# Editing a nanobody against a bacterial four-helix bundle protein

The starting design is a 115-residue nanobody (VHH), modelled against a four-helix bundle protein from bacteria.

Target sequence: MAKIERFEDLEVWQTSMKLCADIYKITNSELFSKDFGLKDQIRRSAVSVPSNISEGYERDSKRQFMYFLVIAKGSCGELRTQLKIARELNYIEEFVFSEINNQCVSTSKQLKGFINYLSTYKDKK

Starting nanobody: QLQLVESGGGLVQAGGSMRLSCAASRNIDGYVLGWHRQAPGKQRELVAKIYFSFTSYADSVKGRFTISRDNTKNTVYLQMNSLKVEDTAVYYCAAYDLSKQEYYWGQGTQVTVSS

The predicted pose of the binder on its target:
């Protein structure tokens, strides 16, 4: 079982970092990169996921951690919507969309599970 | 114009392995790269495709074939393991330019799997 001593040890943080990197890769494609508005928005949503996970962790409070995990989960929803828009505009291939969309869904489920765990955890800290 | 050249085909026993290579005449970033095959009397079919680290495989080859790329060599590979007689076909390297909606094709390389 992995020890959690810092936010980099969190699996959900690691998967969200990979998701962020993948968003940066696909938004550098020829078609996608020319849509400055959507490119900027989707990158912000993607970065927001691991950023809120780490911020919540560093607040050193169960209540604050849960609060920021909820924000991170919301950013996953924004990201999925922006990916669907990119797919509809043919900025990315269907198989690329499916893979990244699945990553978003997986990250969102990990966040929900973590929030639920924290909400039932009886540690006073 | 992007040019693609396949190599590595030939004769192999069923159950064997073979690696196909496809050299591109220039940088392959930004293309959806792939392998298609055409068996005698059949339509050309997608075998595998790759875009950066994203891959997709035909059901008939999942777990047996692996597509990969080396951007420093502008080369895409198809590692074929556990080959079956039904894998016998001409294998074509393809690159898809999403912005132009155009395919670029290699000349093909024959793969023959004998029992």
């Amino acid at each position: 079982m992995a020890k959690i001593e810092r936010f980099e040890d969190l699996e959900v943080w690691q998967t969200s970092m990979k998701l962020c990197a993948d968003i940066y890769k696909i938004t550098n494609s020829e078609l996608f990169s020319k849509d400055f508005g959507l490119k900027d928005q989707i990158r912000r949503s993607a970065v927001s996921v691991p950023s809120n996970i780490s911020e919540g962790y560093e607040r050193d409070s169960k209540r604050q951690f849960m609060y920021f995990l909820v924000i991170a989960k919301g950013s996953c929803g924004e990201l999925r919507t922006q990916l669907k828009i990119a797919r509809e505009l043919n900025y990315i291939e269907e198989f690329v969309f499916s893979e990244i969309n699945n990553q978003c869904v997986s990250t969102s489920k990990q966040l929900k599970g973590f929030i639920n765990y924290l909400s039932t955890y009886k540690d006073k800290k | 114009q992007l040019q693609l050249v396949e190599s590595g085909g030939g004769l192999v026993q069923a159950g064997g392995s073979m690696r196909l290579s496809c050299a591109a005449s220039r940088n392959i970033d930004g293309y959806v790269l792939g392998w298609h095959r055409q068996a005698p009397g059949k339509q050309r079919e997608l075998v595998a495709k790759i875009y950066f680290s994203f891959t997709s495989y035909a059901d008939s080859v999942k777990g047996r074939f692996t597509i990969s790329r080396d951007n420093t060599k502008n080369t895409v590979y198809l590692q074929m393991n556990s080959l079956k007689v039904e894998d016998t076909a001409v294998y074509y390297c393809a690159a898809y330019d999403l912005s132009k909606q155009e395919y670029y094709w290699g000349q093909g390389t024959q793969v023959t799997v004998s029992s």

All structures and binding outcomes here are computational estimates, and none has been measured. Residues are numbered sequentially along each chain, without an antibody numbering scheme.

The nanobody meets the target with all three of its binding loops, the CDRs. In CDR1, Val32 rests against target Glu93 and Phe95. In CDR2, Lys49, Tyr51 and Ser56 gather around target Phe95, with Tyr51 also reaching Val96, while Phe54 lies among target Asp22, Ile26, Phe95, Val96, Glu99 and Ile100. In CDR3, Leu98 contacts target Leu31 and Ile92, and Ser99 contacts target Glu30 and Leu31.

Each step edits the parent sequence, meaning the best design so far, and is compared with it.

## Step 1: F52M and Y96V

With F52M in CDR2 and Y96V in CDR3, the design ranks worse. Phe52 only grazes target Lys25, as Tyr96 does target Glu93, yet the variant cannot be placed reliably on the target. Such faint contacts do not explain the loss, though the rings may help shape their loops.

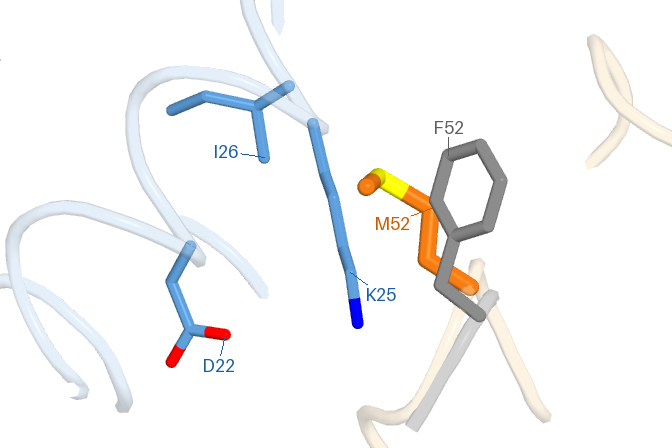
F52M beside target Asp22, Lys25 and Ile26, with the old side chain in gray, the new one in orange and target residues in blue. Only one of the repeated predictions is pictured each time, with dashes for its possible hydrogen bonds; only those that persist from model to model count as bonds in the text.

## Step 2: F52W and F54I

Predicted affinity falls when the CDR2 edits F52W and F54I are combined. Tryptophan enlarges the ring near target Lys25, while isoleucine replaces the flat ring lying against target Ile26, Val96 and Ile100 with a shorter, branched group. The binding position becomes uncertain, and either edit could be responsible.

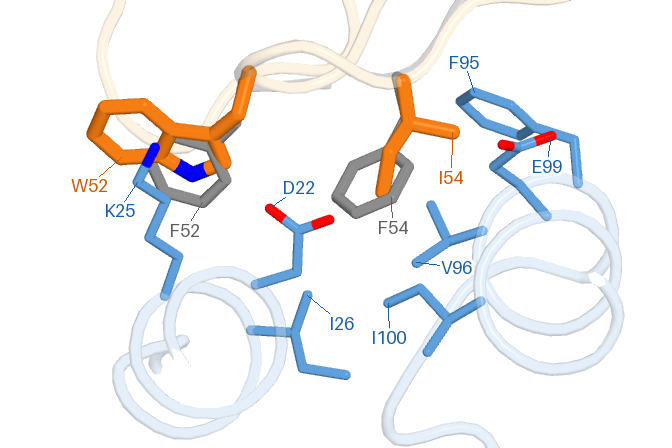
F54I and F52W among target residues including Lys25, Ile26, Val96 and Ile100.

## Step 3: K49I and F52Q

K49I and F52Q, both in CDR2, give a design that ranks far worse. Isoleucine removes the charge and reach of Lys49 beside target Phe95, and glutamine puts a polar amide where a ring skims target Lys25. No dependable model of the complex emerges, so the new contacts are unknown.

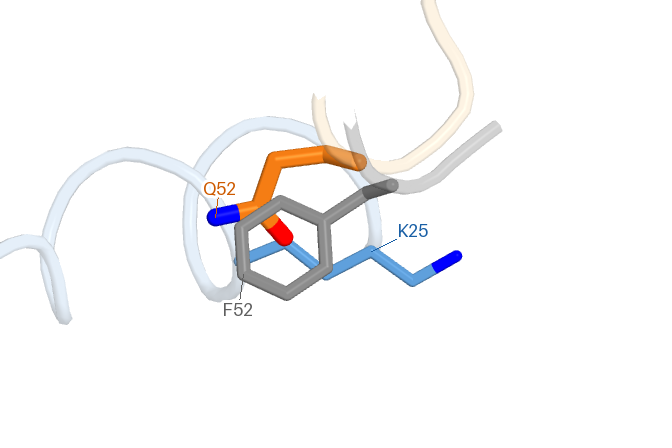
F52Q near target Lys25, with the variant laid onto the parent's pose.

## Step 4: F54M

F54M alone is expected to hurt. Methionine is hydrophobic too, but it is flexible and lacks the broad face that Phe54 presents to target Ile26, Phe95, Val96 and Ile100. The variant's placement is uncertain, which suggests that this patch needs a particular shape as well as a nonpolar partner.

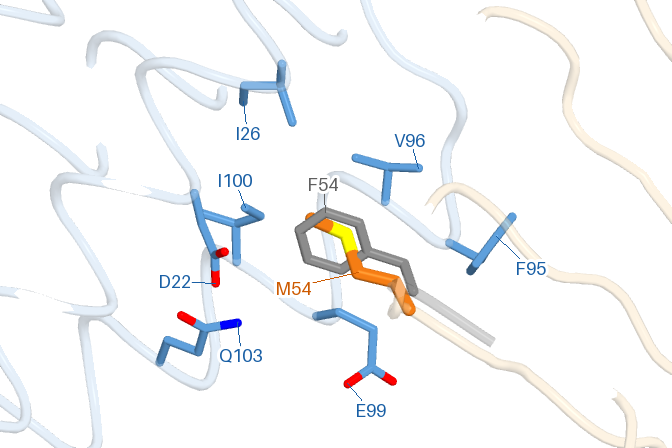
F54M amid target residues including Ile26, Phe95, Val96 and Ile100.

## Step 5: K49H

The K49H variant is predicted to bind much more weakly. Lys49 lies against target Phe95, and with histidine there the nanobody finds no convincing position. A long, positively charged side chain can suit an aromatic face, so the shorter, mostly neutral histidine may be a poor substitute. The starting design remains the parent sequence.

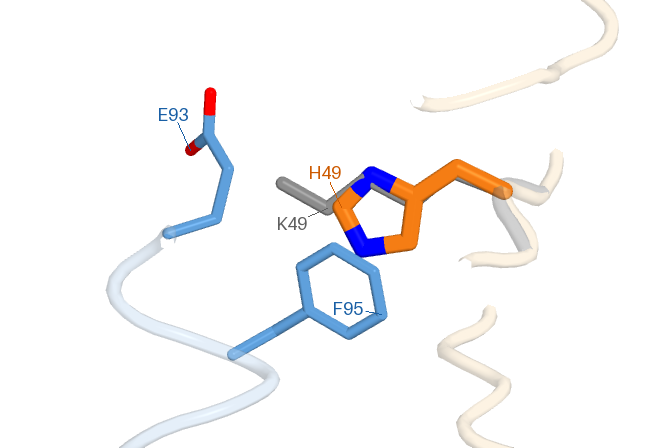
K49H near target Glu93 and Phe95, with the variant overlaid on the parent's pose.

## Step 6: V32T

V32T in CDR1 ranks far better. Threonine has nearly the shape of valine and keeps its contacts with target Glu93 and Phe95, but a hydroxyl replaces one methyl group and forms a hydrogen bond to Glu93. The gain probably comes from giving that carboxylate a polar partner while preserving the fit. V32T joins the parent sequence.

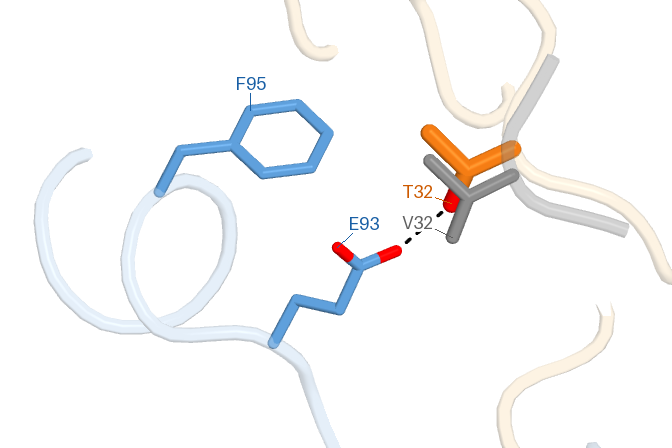
V32T beside target Glu93 and Phe95.

## Step 7: I50Y and L98I

Predicted affinity falls sharply with I50Y in CDR2 and L98I in CDR3. Position 50 only brushes target Phe95 with either side chain. Leu98, in the current parent, sits against target Asn90, Ile92 and Glu93, and isoleucine keeps the same partners. The contacts leave this loss unexplained.

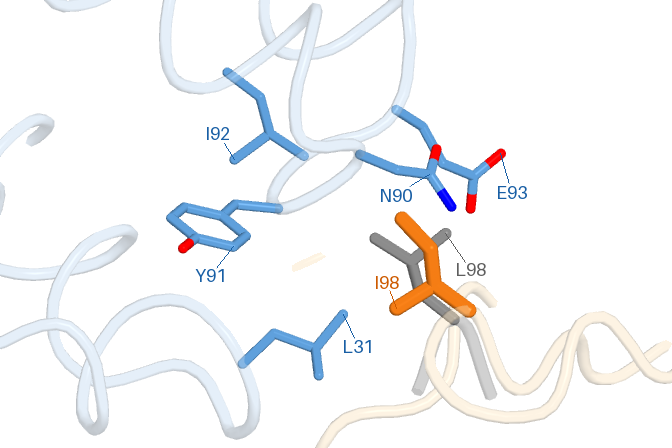
L98I with target Leu31, Asn90, Tyr91, Ile92 and Glu93.

## Step 8: T32L

T32L is expected to make a much weaker binder. Leucine cannot supply the hydrogen bond from Thr32 to target Glu93, and its extra bulk may crowd target Phe95. The complex is no longer modelled with confidence. Taken together, valine, threonine and leucine suggest that this position favors a small side chain with a hydroxyl.

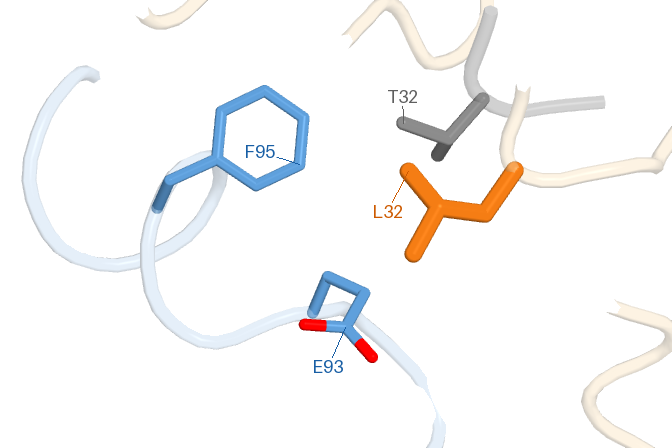
T32L next to target Glu93 and Phe95.

## Step 9: S53K and L98W

Pairing S53K in CDR2 with L98W in CDR3 ranks worse. Ser53 hardly reaches target Asp22 or Glu99, whereas lysine forms a salt bridge with Asp22. Tryptophan keeps target Asn90 and Glu93 but loses hydrophobic Ile92. Elsewhere, nanobody Phe54 loses its packing against target Ile26, as does nanobody Tyr96 against Glu93. These losses may outweigh the new charge pair.

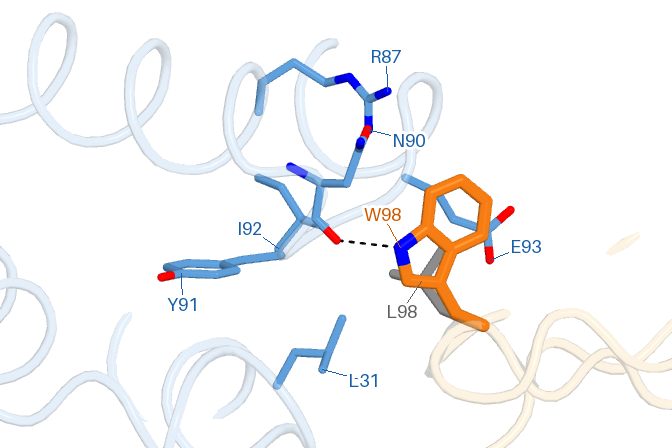
L98W among target residues including Asn90, Ile92 and Glu93.

## Step 10: S53D and D97L

With S53D in CDR2 and D97L in CDR3, predicted affinity rises. Asp53 turns a marginal contact into a salt bridge with target Lys25, although it also sits near the negative charge of target Asp22. Leu97 scarcely meets target Glu30, but it replaces an aspartate that probably repels that residue. The new attraction, the relieved repulsion or both could account for the gain. Both edits are carried forward.

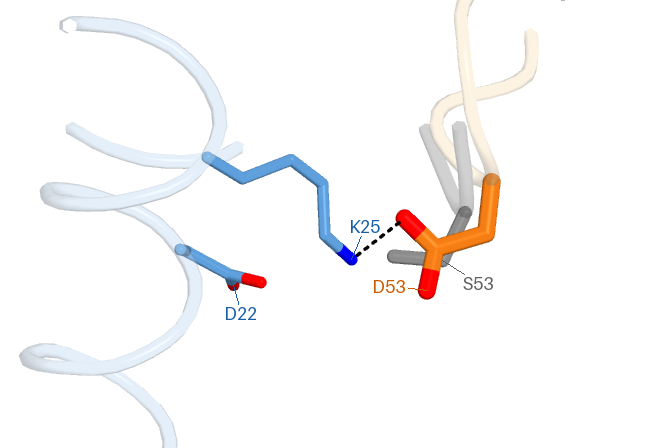
S53D near target Asp22 and Lys25.

## Step 11: F52L and Y96G

F52L together with Y96G ranks far worse. Phe52 now rests against target Lys25, and leucine preserves that contact. Glycine gives up the packing of Tyr96 against target Glu93 and may also loosen CDR3. A salt bridge appears between nanobody Lys49 and Glu93 without rescuing the design. As in step 1, both rings go at once, so their contributions cannot be separated.

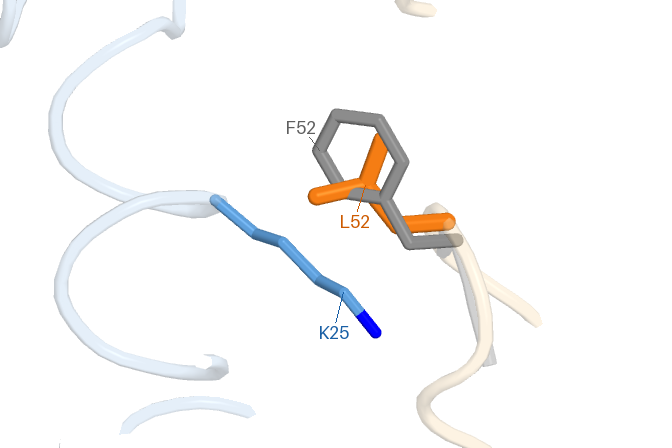
F52L beside target Lys25.

## Step 12: L97K

L97K leaves predicted affinity about the same. Lysine forms a salt bridge with target Glu30, which leucine only skims. A charge pair must pay for displacing water and restraining a flexible side chain, and those costs may cancel the attraction here. The parent sequence keeps Leu97.

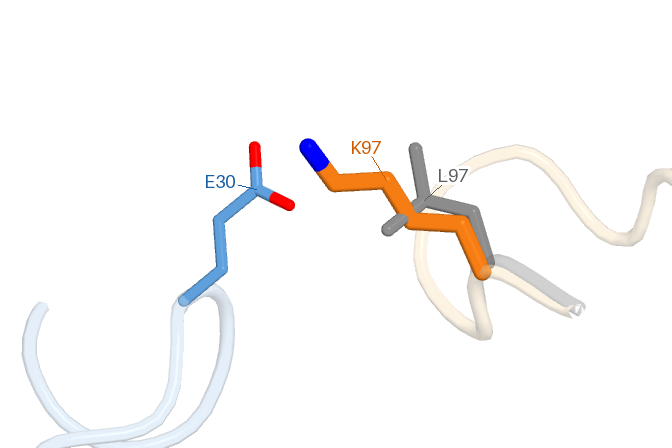
L97K beside target Glu30.

## Step 13: Q101R

Q101R in CDR3 ranks level with the parent sequence and is not kept. Glutamine and arginine each make only glancing contact with target Asn90, so the added length and charge seem to find little use at this edge of the interface.

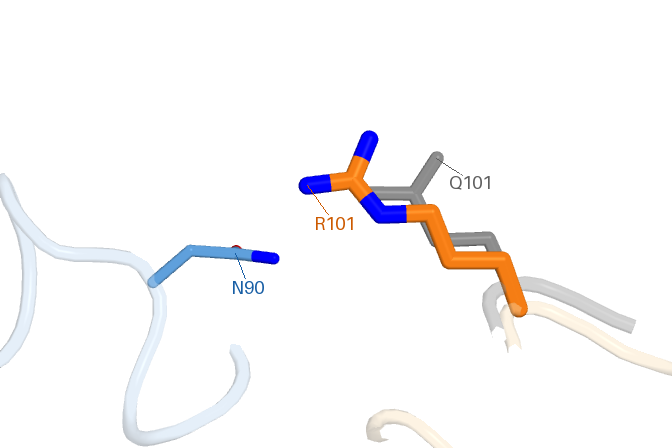
Q101R near target Asn90.

## Step 14: Y51V and L97Y

The combination of Y51V and L97Y is predicted to bind more weakly. Tyr51 spans target Phe95 and Val96, but the smaller valine reaches only Phe95, and nanobody Thr32 loses its own contact with that ring.

Other changes look favorable. Tyr97 settles against target Glu30, and nanobody Asp53 is no longer close to target Asp22. Nanobody Lys49 forms a salt bridge with target Glu93, while Phe52 and Phe54 gain contacts with target Ser29 and Phe95, respectively. One reading is that the lost packing around Phe95 and Val96 matters more than these additions, though neither edit is tested alone.

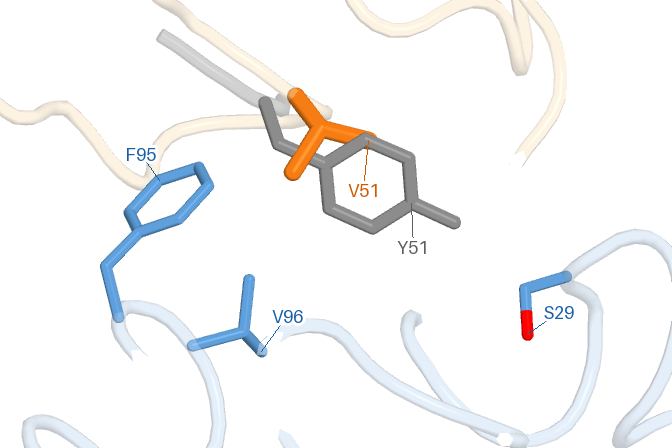
Y51V with target Ser29, Phe95 and Val96.

## Step 15: G30Y and Y51F

G30Y in CDR1 and Y51F in CDR2 are together expected to help. Gly30 has no lasting contact with the target, whereas tyrosine lies against the target's loop residues Ser29 and Glu30. Phe51 sheds a hydroxyl but keeps its ring against target Phe95 and Val96, and it also reaches Ser29. Nearby, nanobody Phe52 gains packing against Ser29, and Asp53 against target Lys25. Broader coverage of this loop plausibly explains the gain, and both edits enter the parent sequence.

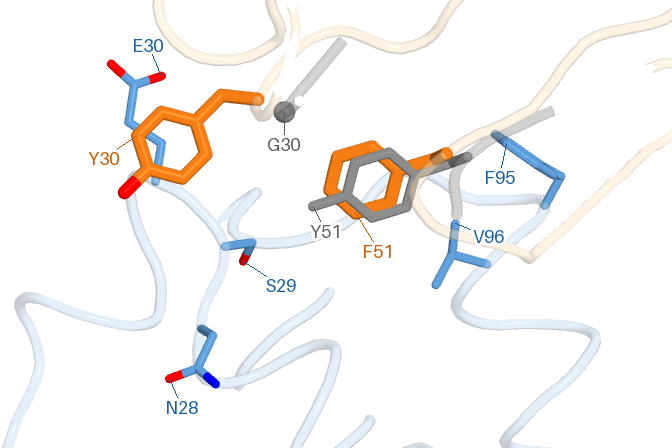
Y51F and G30Y with target Asn28, Ser29, Glu30, Phe95 and Val96.

## Step 16: Y30L and F51Y

Y30L combined with the reversal F51Y ranks worse. Leu30 retains just a faint contact with target Glu30, and Tyr51 still meets target Phe95 and Val96. Both positions lose target Ser29, which supports the idea that covering it is useful, without showing which edit costs more.

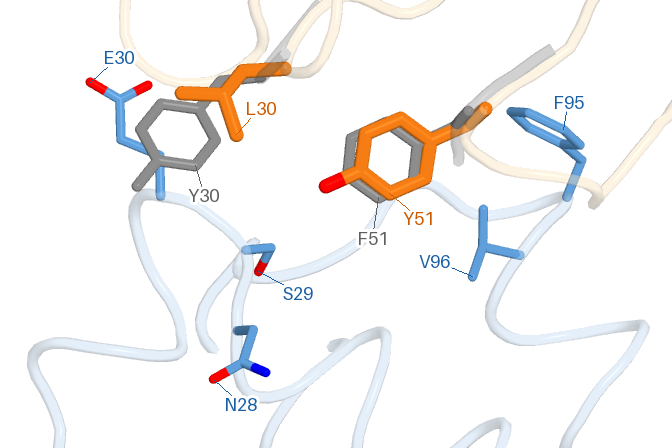
F51Y and Y30L with target Asn28, Ser29, Glu30, Phe95 and Val96.

## Step 17: Y30K

The Y30K variant is predicted to bind about as tightly as its parent. Lysine loses target Ser29 but stays against target Glu30 and adds a salt bridge to it. Packing and charge pairing appear to trade evenly here, and Tyr30 stays.

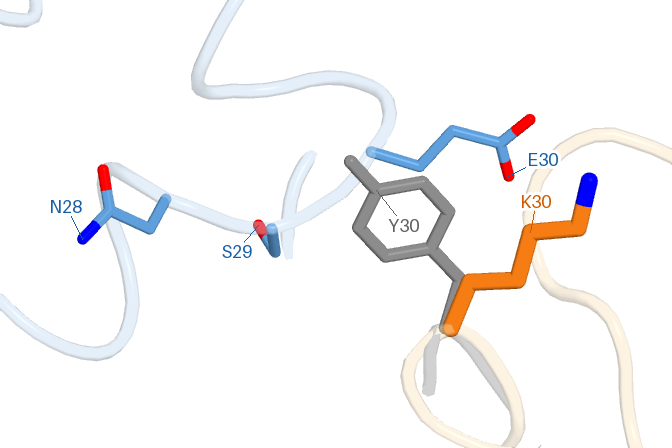
Y30K beside target Asn28, Ser29 and Glu30.

## Step 18: F54E and T55N

Predicted affinity drops steeply with the CDR2 edits F54E and T55N. Phe54 occupies a hydrophobic patch bordered by target Asp22 and Glu99, where glutamate would face both nonpolar surroundings and like charges. Thr55 only brushes target Phe95. F54E is the likelier cause, but the edits come together and the variant has no trustworthy bound model.

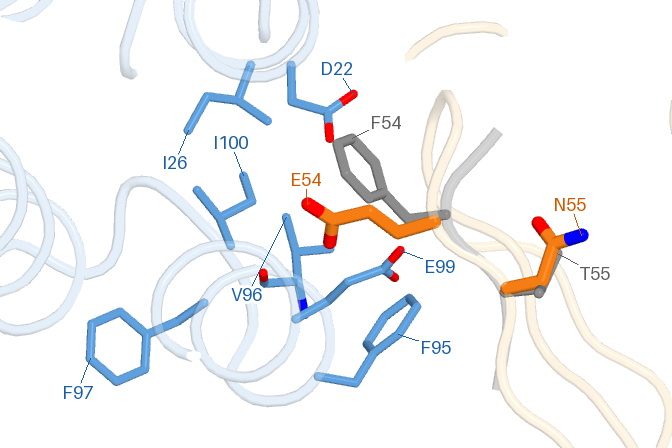
F54E and T55N overlaid on the parent's pose, near target residues including Asp22, Ile26, Phe95 and Glu99.

## Step 19: I50M and F54N

I50M with F54N, again in CDR2, ranks far worse. Position 50 stays at the fringe of target Phe95. The small, polar Asn54 keeps target Val96, Glu99 and Ile100 but loses Asp22 and Ile26. Nanobody Thr55 gains a backbone hydrogen bond to target Glu99, and Leu98 gains contact with target Leu31. These apparently cannot make up for a poorly filled patch, although I50M may share the blame.

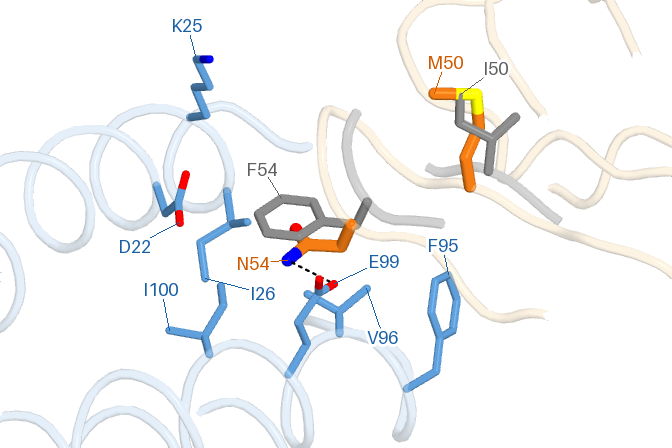
F54N and I50M among target residues including Asp22, Ile26, Phe95, Val96 and Glu99.

## The final design: G30Y, V32T, Y51F, S53D and D97L

The best design is the one reached in step 15, which also carries the edits from steps 6 and 10. It ranks far better than the starting nanobody, and its interface is predicted with confidence.

Final nanobody: QLQLVESGGGLVQAGGSMRLSCAASRNIDYYTLGWHRQAPGKQRELVAKIFFDFTSYADSVKGRFTISRDNTKNTVYLQMNSLKVEDTAVYYCAAYLLSKQEYYWGQGTQVTVSS

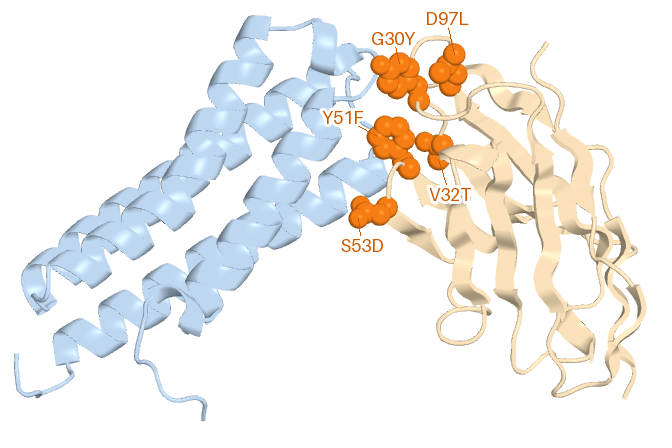
The whole final complex, with the target in pale blue, the nanobody in pale orange and the side chains that differ from the start as orange spheres.

## What this target wants from a binder

The predictions favor aromatic CDR2 side chains over the target's hydrophobic surface. Nanobody Phe54 covers target Ile26, Val96 and Ile100, and every variant that replaces it ranks lower, including methionine alone. Nanobody Phe51 spans target Ser29, Phe95 and Val96, with the long Lys49 side chain also against Phe95. The clearest single gain is a small hydrogen-bond donor, threonine, at nanobody position 32 beside target Glu93.

Around this core, the favored designs match the local charges. They combine nanobody Asp53, facing target Lys25, with leucine or lysine in place of an acid at position 97, near target Glu30. At nanobody position 30, tyrosine and lysine serve about equally well. The predictions also favor keeping nanobody Ile50, Phe52, Tyr96 and Leu98, though that evidence comes only from paired edits.

They argue against leucine at nanobody position 32, histidine at 49, and losing the ring at 54 or, less certainly, at 51. An extra salt bridge is not in itself expected to help, particularly when existing packing is lost along the way.